Mutations at the interface of an antibody Fv with an Acetobacteraceae transposase

The target is a transposase from Acetobacteraceae, possibly a single domain of it: MGHNYAKPLTSGQKMERLLGRIPPSWHVVMERLAGDAMWRALAHAPGQNGAWSDPHPDPADALEDSWRRNRTVAV

The starting Fv, numbered sequentially along each chain, is: VH: QVQLVQSGAEVKKPGASVKVSCKASGYTFTSYNMEWVRQAPRQGLEWMGEINTYNVGTRLNQKFKDRVTMTRDTSTSTVYMELSSLRSEDTAVYYCARASGPESMAYWGQGTLVTVSS VL: DIVMTQTPLSLSVTPGQPASISCRSSQSSVGKDAFTWLYWYLHKPGQPPQLLIYEVSNRASGVPDRFSGSGSGTDFTLKISRVEAEDVGVYYCMQDDYTPTTFGGGTKVEIK

This is the structural model for those sequences.
Amino acid sequence: MGHNYAKPLTSGQKMERLLGRIPPSWHVVMERLAGDAMWRALAHAPGQNGAWSDPHPDPADALEDSWRRNRTVAV
Amino acid sequence: QVQLVQSGAEVKKPGASVKVSCKASGYTFTSYNMEWVRQAPRQGLEWMGEINTYNVGTRLNQKFKDRVTMTRDTSTSTVYMELSSLRSEDTAVYYCARASGPESMAYWGQGTLVTVSS
Amino acid sequence: DIVMTQTPLSLSVTPGQPASISCRSSQSSVGKDAFTWLYWYLHKPGQPPQLLIYEVSNRASGVPDRFSGSGSGTDFTLKISRVEAEDVGVYYCMQDDYTPTTFGGGTKVEIK
């Protein structure tokens, strides 16, 4: 039985899973920061103030970071 | 470098409220959500909820929704969890915790023992 | 709520021997074979919990390589290739794909 016990998801696989879980109505913005090949992401529900991710070298990590911050619901 | 320092132990009577604080340092406070987790004696870990420190939005365990309030104070970099209408089964150690990128709950406060006894 | 069932409830291990802890979720994530957000924590008495494994199989910063995680669908495993005295405590799995975030019931690991 082969499985990837020593092999984490690739960036592309992680991005694909995140985009599949984020509701299609959400705003998603990815921004590449000049100079250091870093990424920021903003993913938030319509009508909510969203928090940007920290800068991350992997764009999938940036998107996860923003999604985790913004899956809360502000009143 | 990242540090979460919680308020001290509390002893309460049933029906009272408790407010536990979690002071953060070593990072940009409003950039990270804060989680609350508790553990009753001889029991497992139980997630209570999380607060977005930027916009004060929450994600709560429905078990506590009517009794828990989470707030924050950006001027002191402190998150608060208030649990009302205390019962003896609320006796537990209460923890705050913060993620580190993909590492959910990578940093933990030292815990705050809340004892509810008549 | 997602129930995370851990087995065994306790383990007594001779130092240097392997240990394996199972975590089974009551439901898999949306049409996928694995939870993306499945974690393992070690809770030693008198200390806060410590993250060991994030997202099924990734070791957290500072965690020795004798710890490894694997699994998919509803079934997940934490392995310790050679148990050491400092590995004693209660191990918890946690899922974060569904609200509320839920922990397994715990597996106590002791040295015999």

All structures and binding effects described here are computed estimates that only experiment could confirm.

The first step, VH R59L, leaves predicted binding unchanged. VH Arg59 rests against target Arg71 and Thr72, bringing like charges together. Leucine removes that pairing and still touches Arg71, but loses Thr72. The effects may cancel, and the starting design remains the incumbent, the best so far on which each step builds.

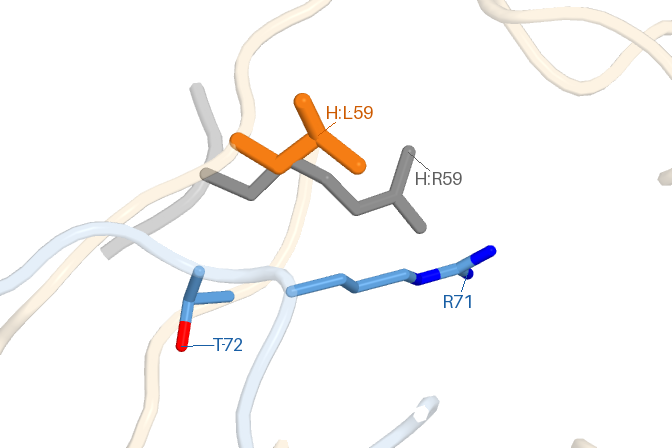
VH R59L beside target Arg71 and Thr72, with the old side chain in gray, the new in orange and target residues in blue. Throughout, dashed lines are the polar contacts of just the one model drawn; only those that persist from model to model count as bonds in the text.

With VH E50S, the design ranks lower. The CDR-H2 glutamate forms a salt bridge with target Arg71 and lies against Thr72. A short, neutral serine probably cannot do the same, although the variant cannot be placed reliably on the target.

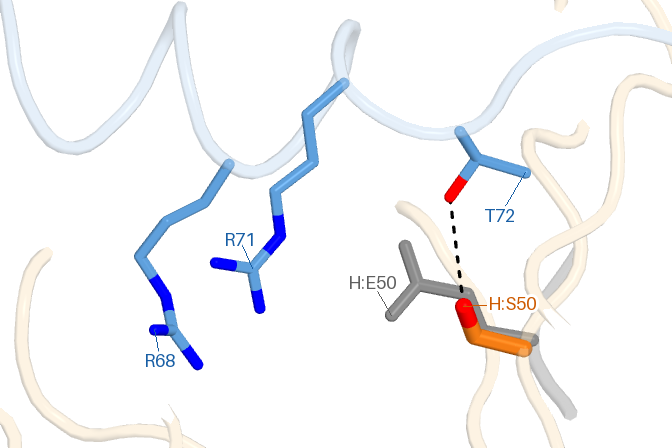
VH E50S with target Arg68, Arg71 and Thr72.

VH E103Q, in CDR-H3, ranks level with the incumbent and is not kept. Neither side chain makes a lasting contact with the target, which may be why the charge matters little.

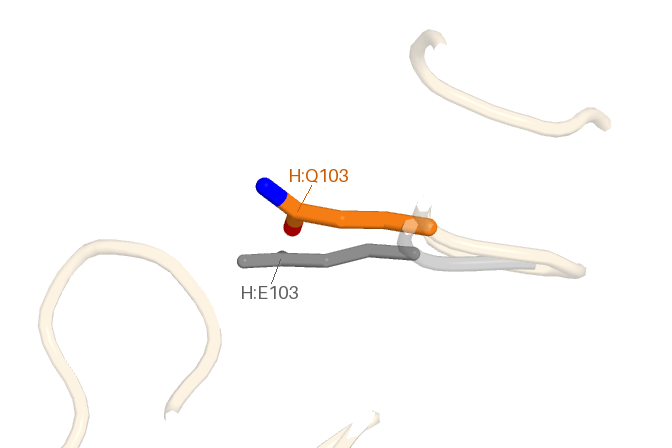
VH E103Q, with no target residue near enough to draw.

The pair VH G57R/S104F gives a predicted loss. VH Gly57 only grazes target Thr72, Val73 and Ala74, as VH Ser104 does target Arg68. Larger side chains might crowd either site, but the variant's placement is uncertain and neither mutation can be singled out.

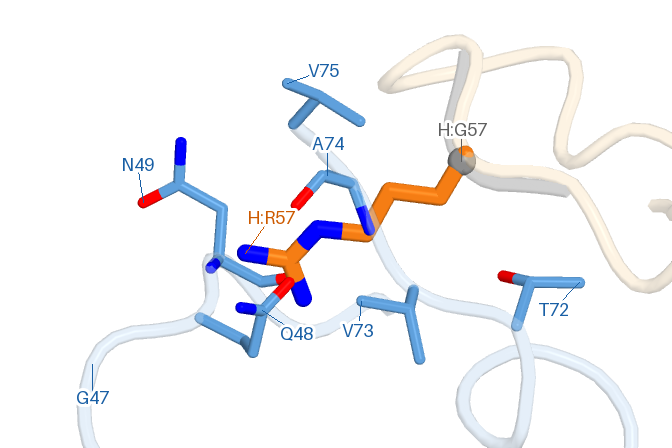
VH G57R laid onto the earlier design's pose, with target Gly47 to Asn49 and Thr72 to Val75.

VH N33I weakens the modelled interaction. This CDR-H1 asparagine hydrogen-bonds to the backbone of target Arg68 and Arg69. No dependable arrangement emerges for the variant, but an isoleucine side chain cannot make such bonds, a plausible cause of the loss.

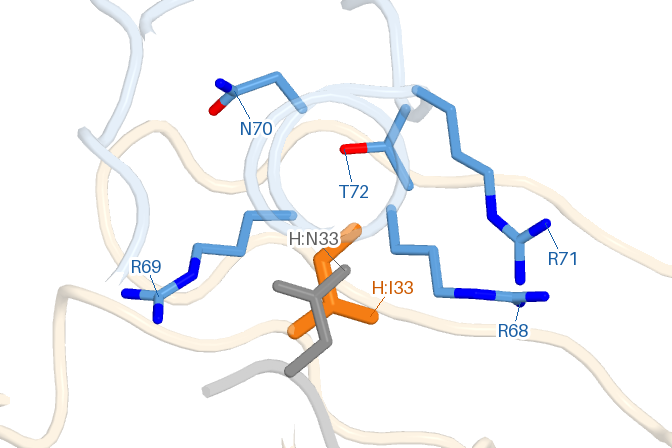
VH N33I with target Arg68 to Thr72.

After VH Y54L, predicted binding is unchanged and the incumbent stays. Tyrosine merely brushes target Gly50 and Ala51, and leucine does little more at Asn49, suggesting a peripheral position.

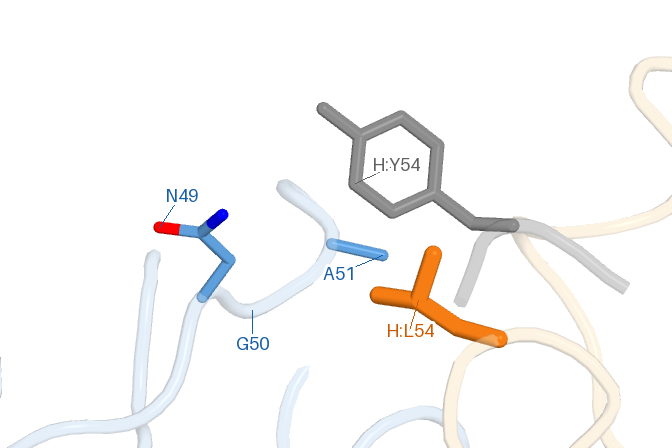
VH Y54L with target Asn49, Gly50 and Ala51.

Combining VH G57A with VL S57M brings a predicted gain, and both are carried forward. The alanine methyl group settles against target Thr72, Val73 and Ala74, which glycine hardly reached. In CDR-L2, methionine lies along target Tyr5, Lys7 and Pro8, where serine made only glancing contact. Closer packing probably helps, but the credit cannot be divided between the mutations.

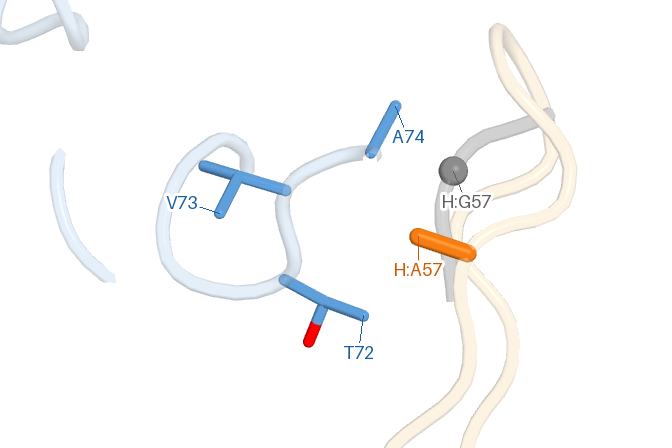
VH G57A with target Thr72, Val73 and Ala74.

VL E55K ranks far lower. The glutamate forms a salt bridge with target Lys14 while lying near Glu64. Lysine could complement Glu64 but would repel Lys14, and the result suggests that the Lys14 pairing matters more here. There is no trustworthy model of the variant complex to confirm this.

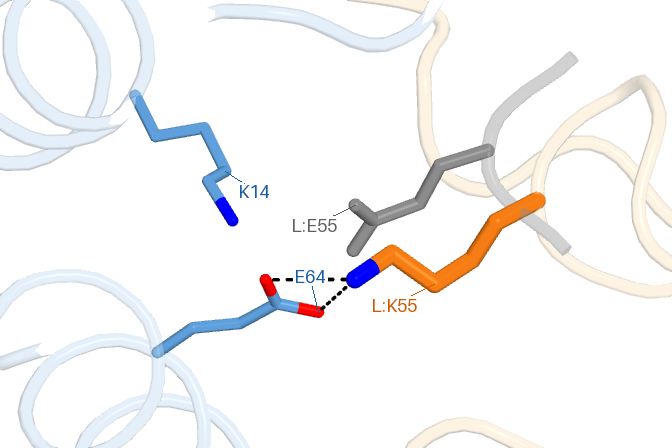
VL E55K with target Lys14 and Glu64.

With VH G101Y, predicted binding is improved, giving a new incumbent. The CDR-H3 glycine scarcely reaches the target, whereas tyrosine fits against target His56 and the helical residues Asp61, Glu64, Asp65 and Arg68, and hydrogen-bonds to Asp61. The Fv shifts, losing the VH Glu50 salt bridge to target Arg71 and the VH Asn33 bond to target Arg68. The ring's contacts appear to outweigh these losses.

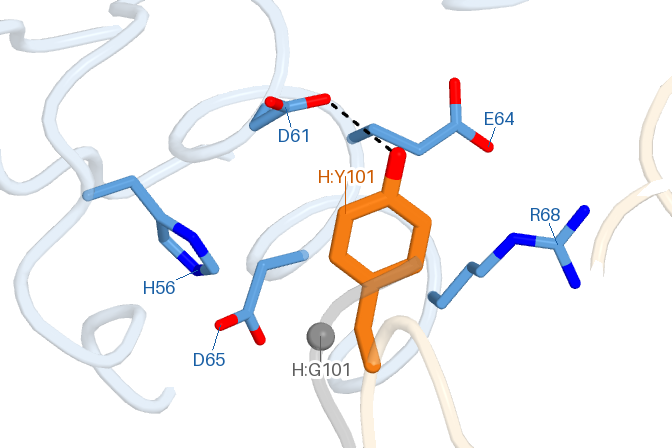
VH G101Y with target His56, Asp61, Glu64, Asp65 and Arg68.

At the same position, VH Y101L produces a large predicted loss. Leucine still meets the target helix, but gives up the His56 contact and the hydrogen bond to Asp61. Hydrophobic bulk alone seems a poor substitute for the reach and polar tip of tyrosine.

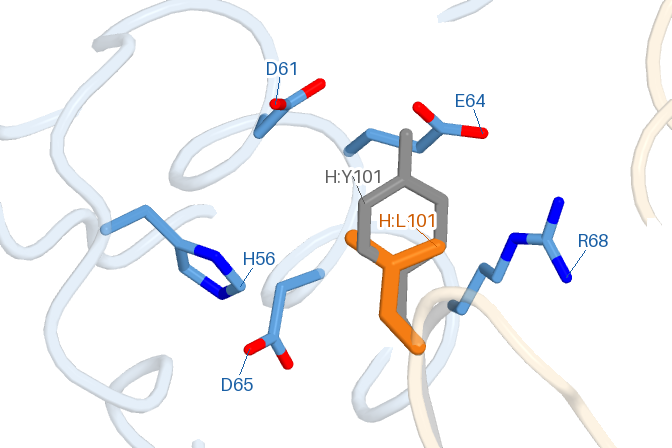
VH Y101L with target His56, Asp61, Glu64, Asp65 and Arg68.

VH R59Q makes the modelled interaction much weaker. It replaces the arginine that lies against target Arg71 and Thr72, and the variant finds no well-defined placement. Since leucine was tolerated, loss of nonpolar surface is a likelier cause than loss of charge, although leucine was tried in an earlier design.

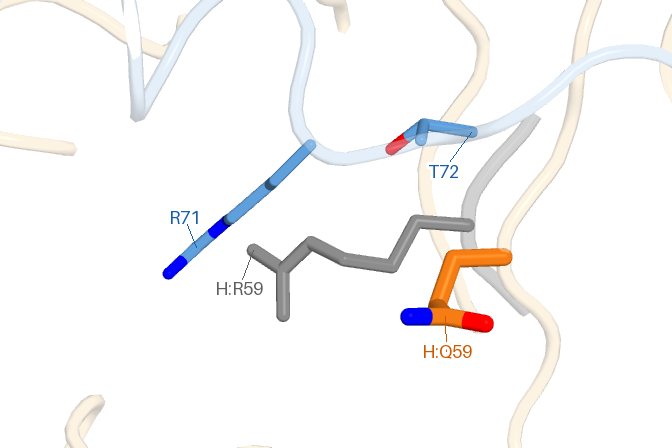
VH R59Q with target Arg71 and Thr72.

VL T36L, in CDR-L1, ranks higher and is retained. Threonine touches target Leu9 and Arg17 and hydrogen-bonds to the latter, whereas leucine bonds through its backbone to target Tyr5. Next to it, VL Phe35 gains contact with target His3, Tyr5 and Leu9, while VL Trp37 releases target Glu64 and Arg68. The benefit thus seems indirect, arising as the loop engages the target's N-terminal segment.

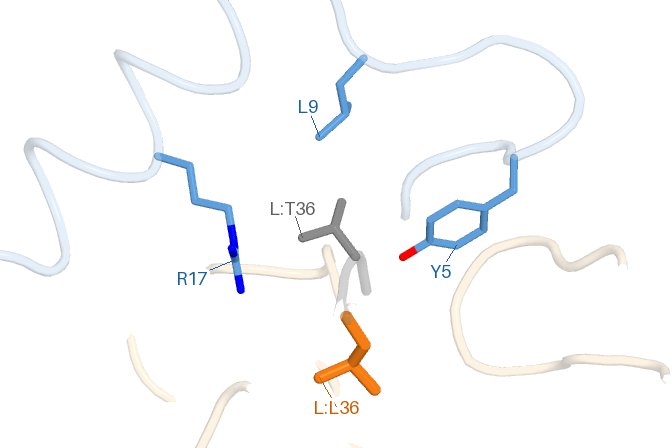
VL T36L with target Tyr5, Leu9 and Arg17.

VH N52A makes no appreciable difference to predicted binding and is not adopted. Alanine keeps the contact with target Thr72 but drops the hydrogen bonds to Asn70 and the Arg69 backbone. These bonds may do little more than repay the cost of removing polar groups from water.

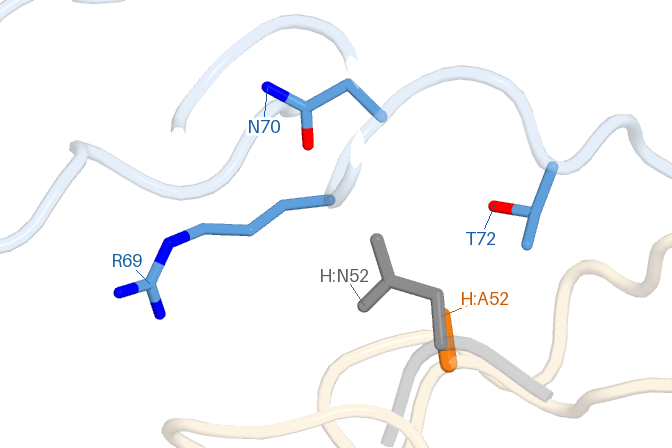
VH N52A with target Arg69, Asn70 and Thr72.

For VH A57F/Y101F, predicted binding is reduced. VH Phe57 adds contacts with target Gln48 and Ala74, while VH Phe101 preserves the ring's packing but loses the hydrogen bond to target Asp61. The missing hydroxyl, the extra bulk at VH position 57, or both could be responsible.

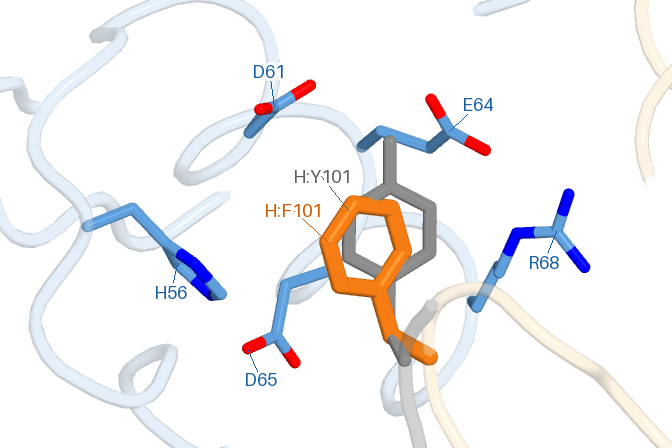
VH Y101F with target His56, Asp61, Glu64, Asp65 and Arg68.

VH N52P together with VL V56Q ranks lower. Proline forfeits the bonds to target Arg69 and Asn70, glutamine loses valine's contact with target Tyr5, and the Fv shifts. Alanine shed the same bonds without penalty, so a proline-induced change in CDR-H2 or the lost Tyr5 contact is the more likely explanation.

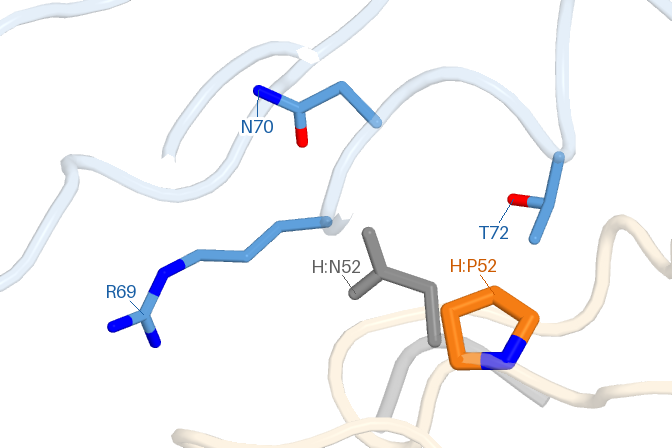
VH N52P with target Arg69, Asn70 and Thr72.

Pairing VH Y54N with VL A34T leaves the modelled interaction about as strong, and the incumbent stands. VH Tyr54 by now lies against target Asn49, Gly50 and Ala51, and VL Ala34 skims target Gly2 and His3. Neither replacement keeps a persistent contact, suggesting that these side chains contribute little.

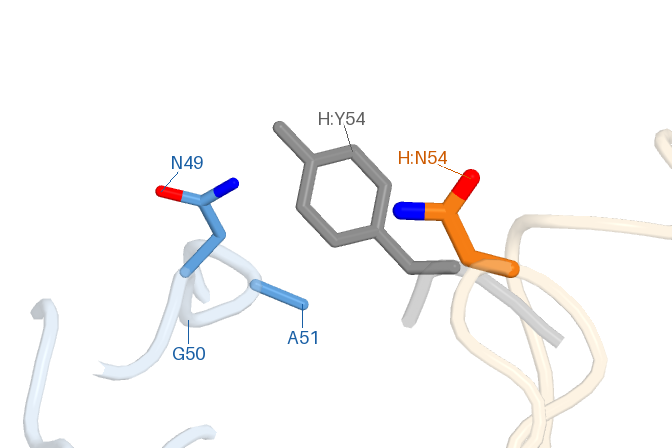
VH Y54N with target Asn49, Gly50 and Ala51.

The best design overall carries VH G57A/G101Y and VL T36L/S57M. It ranks far higher than the start, and its interface is predicted with moderate confidence. Its sequence is: VH: QVQLVQSGAEVKKPGASVKVSCKASGYTFTSYNMEWVRQAPRQGLEWMGEINTYNVATRLNQKFKDRVTMTRDTSTSTVYMELSSLRSEDTAVYYCARASYPESMAYWGQGTLVTVSS VL: DIVMTQTPLSLSVTPGQPASISCRSSQSSVGKDAFLWLYWYLHKPGQPPQLLIYEVMNRASGVPDRFSGSGSGTDFTLKISRVEAEDVGVYYCMQDDYTPTTFGGGTKVEIK

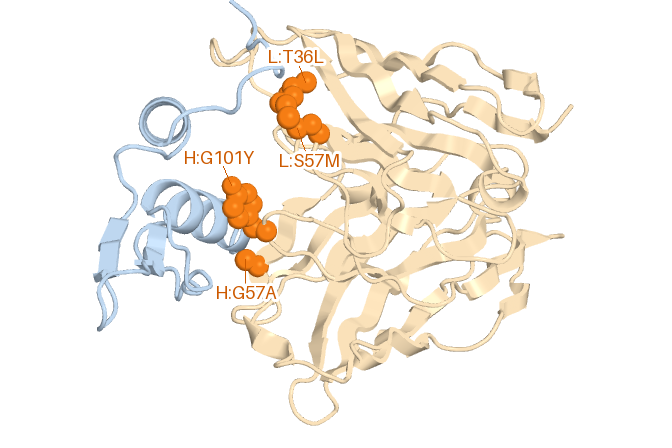
The final complex, with the target in pale blue, the Fv in pale orange and side chains that differ from the start as orange spheres.

Against this target, the predictions favor tyrosine at VH position 101, spanning target His56 and the adjacent acidic helix and bonding to Asp61. They also favor a small VH Ala57 beside target Thr72 and Val73, tested jointly with VL Met57, and VL Leu36, which accompanies hydrophobic packing of VL Phe35 and Val56 around target Tyr5. VH Asn33 and Glu50 and VL Glu55 are best retained, and VH position 59 appears to need aliphatic surface against target Arg71. VL Asp96 and Asp97 form salt bridges with target arginines, though neither was varied.

The predictions disfavor reversing the charge at VL position 55 and, in VH, placing isoleucine at 33, serine at 50, glutamine at 59 or leucine at 101. Bulky residues at VH position 57, phenylalanine at VH 101 or 104, proline at VH 52 and glutamine at VL 56 are suspect, but only from paired mutations. VH positions 54 and 103 tolerate the replacements tried, and VH position 52 accepts alanine.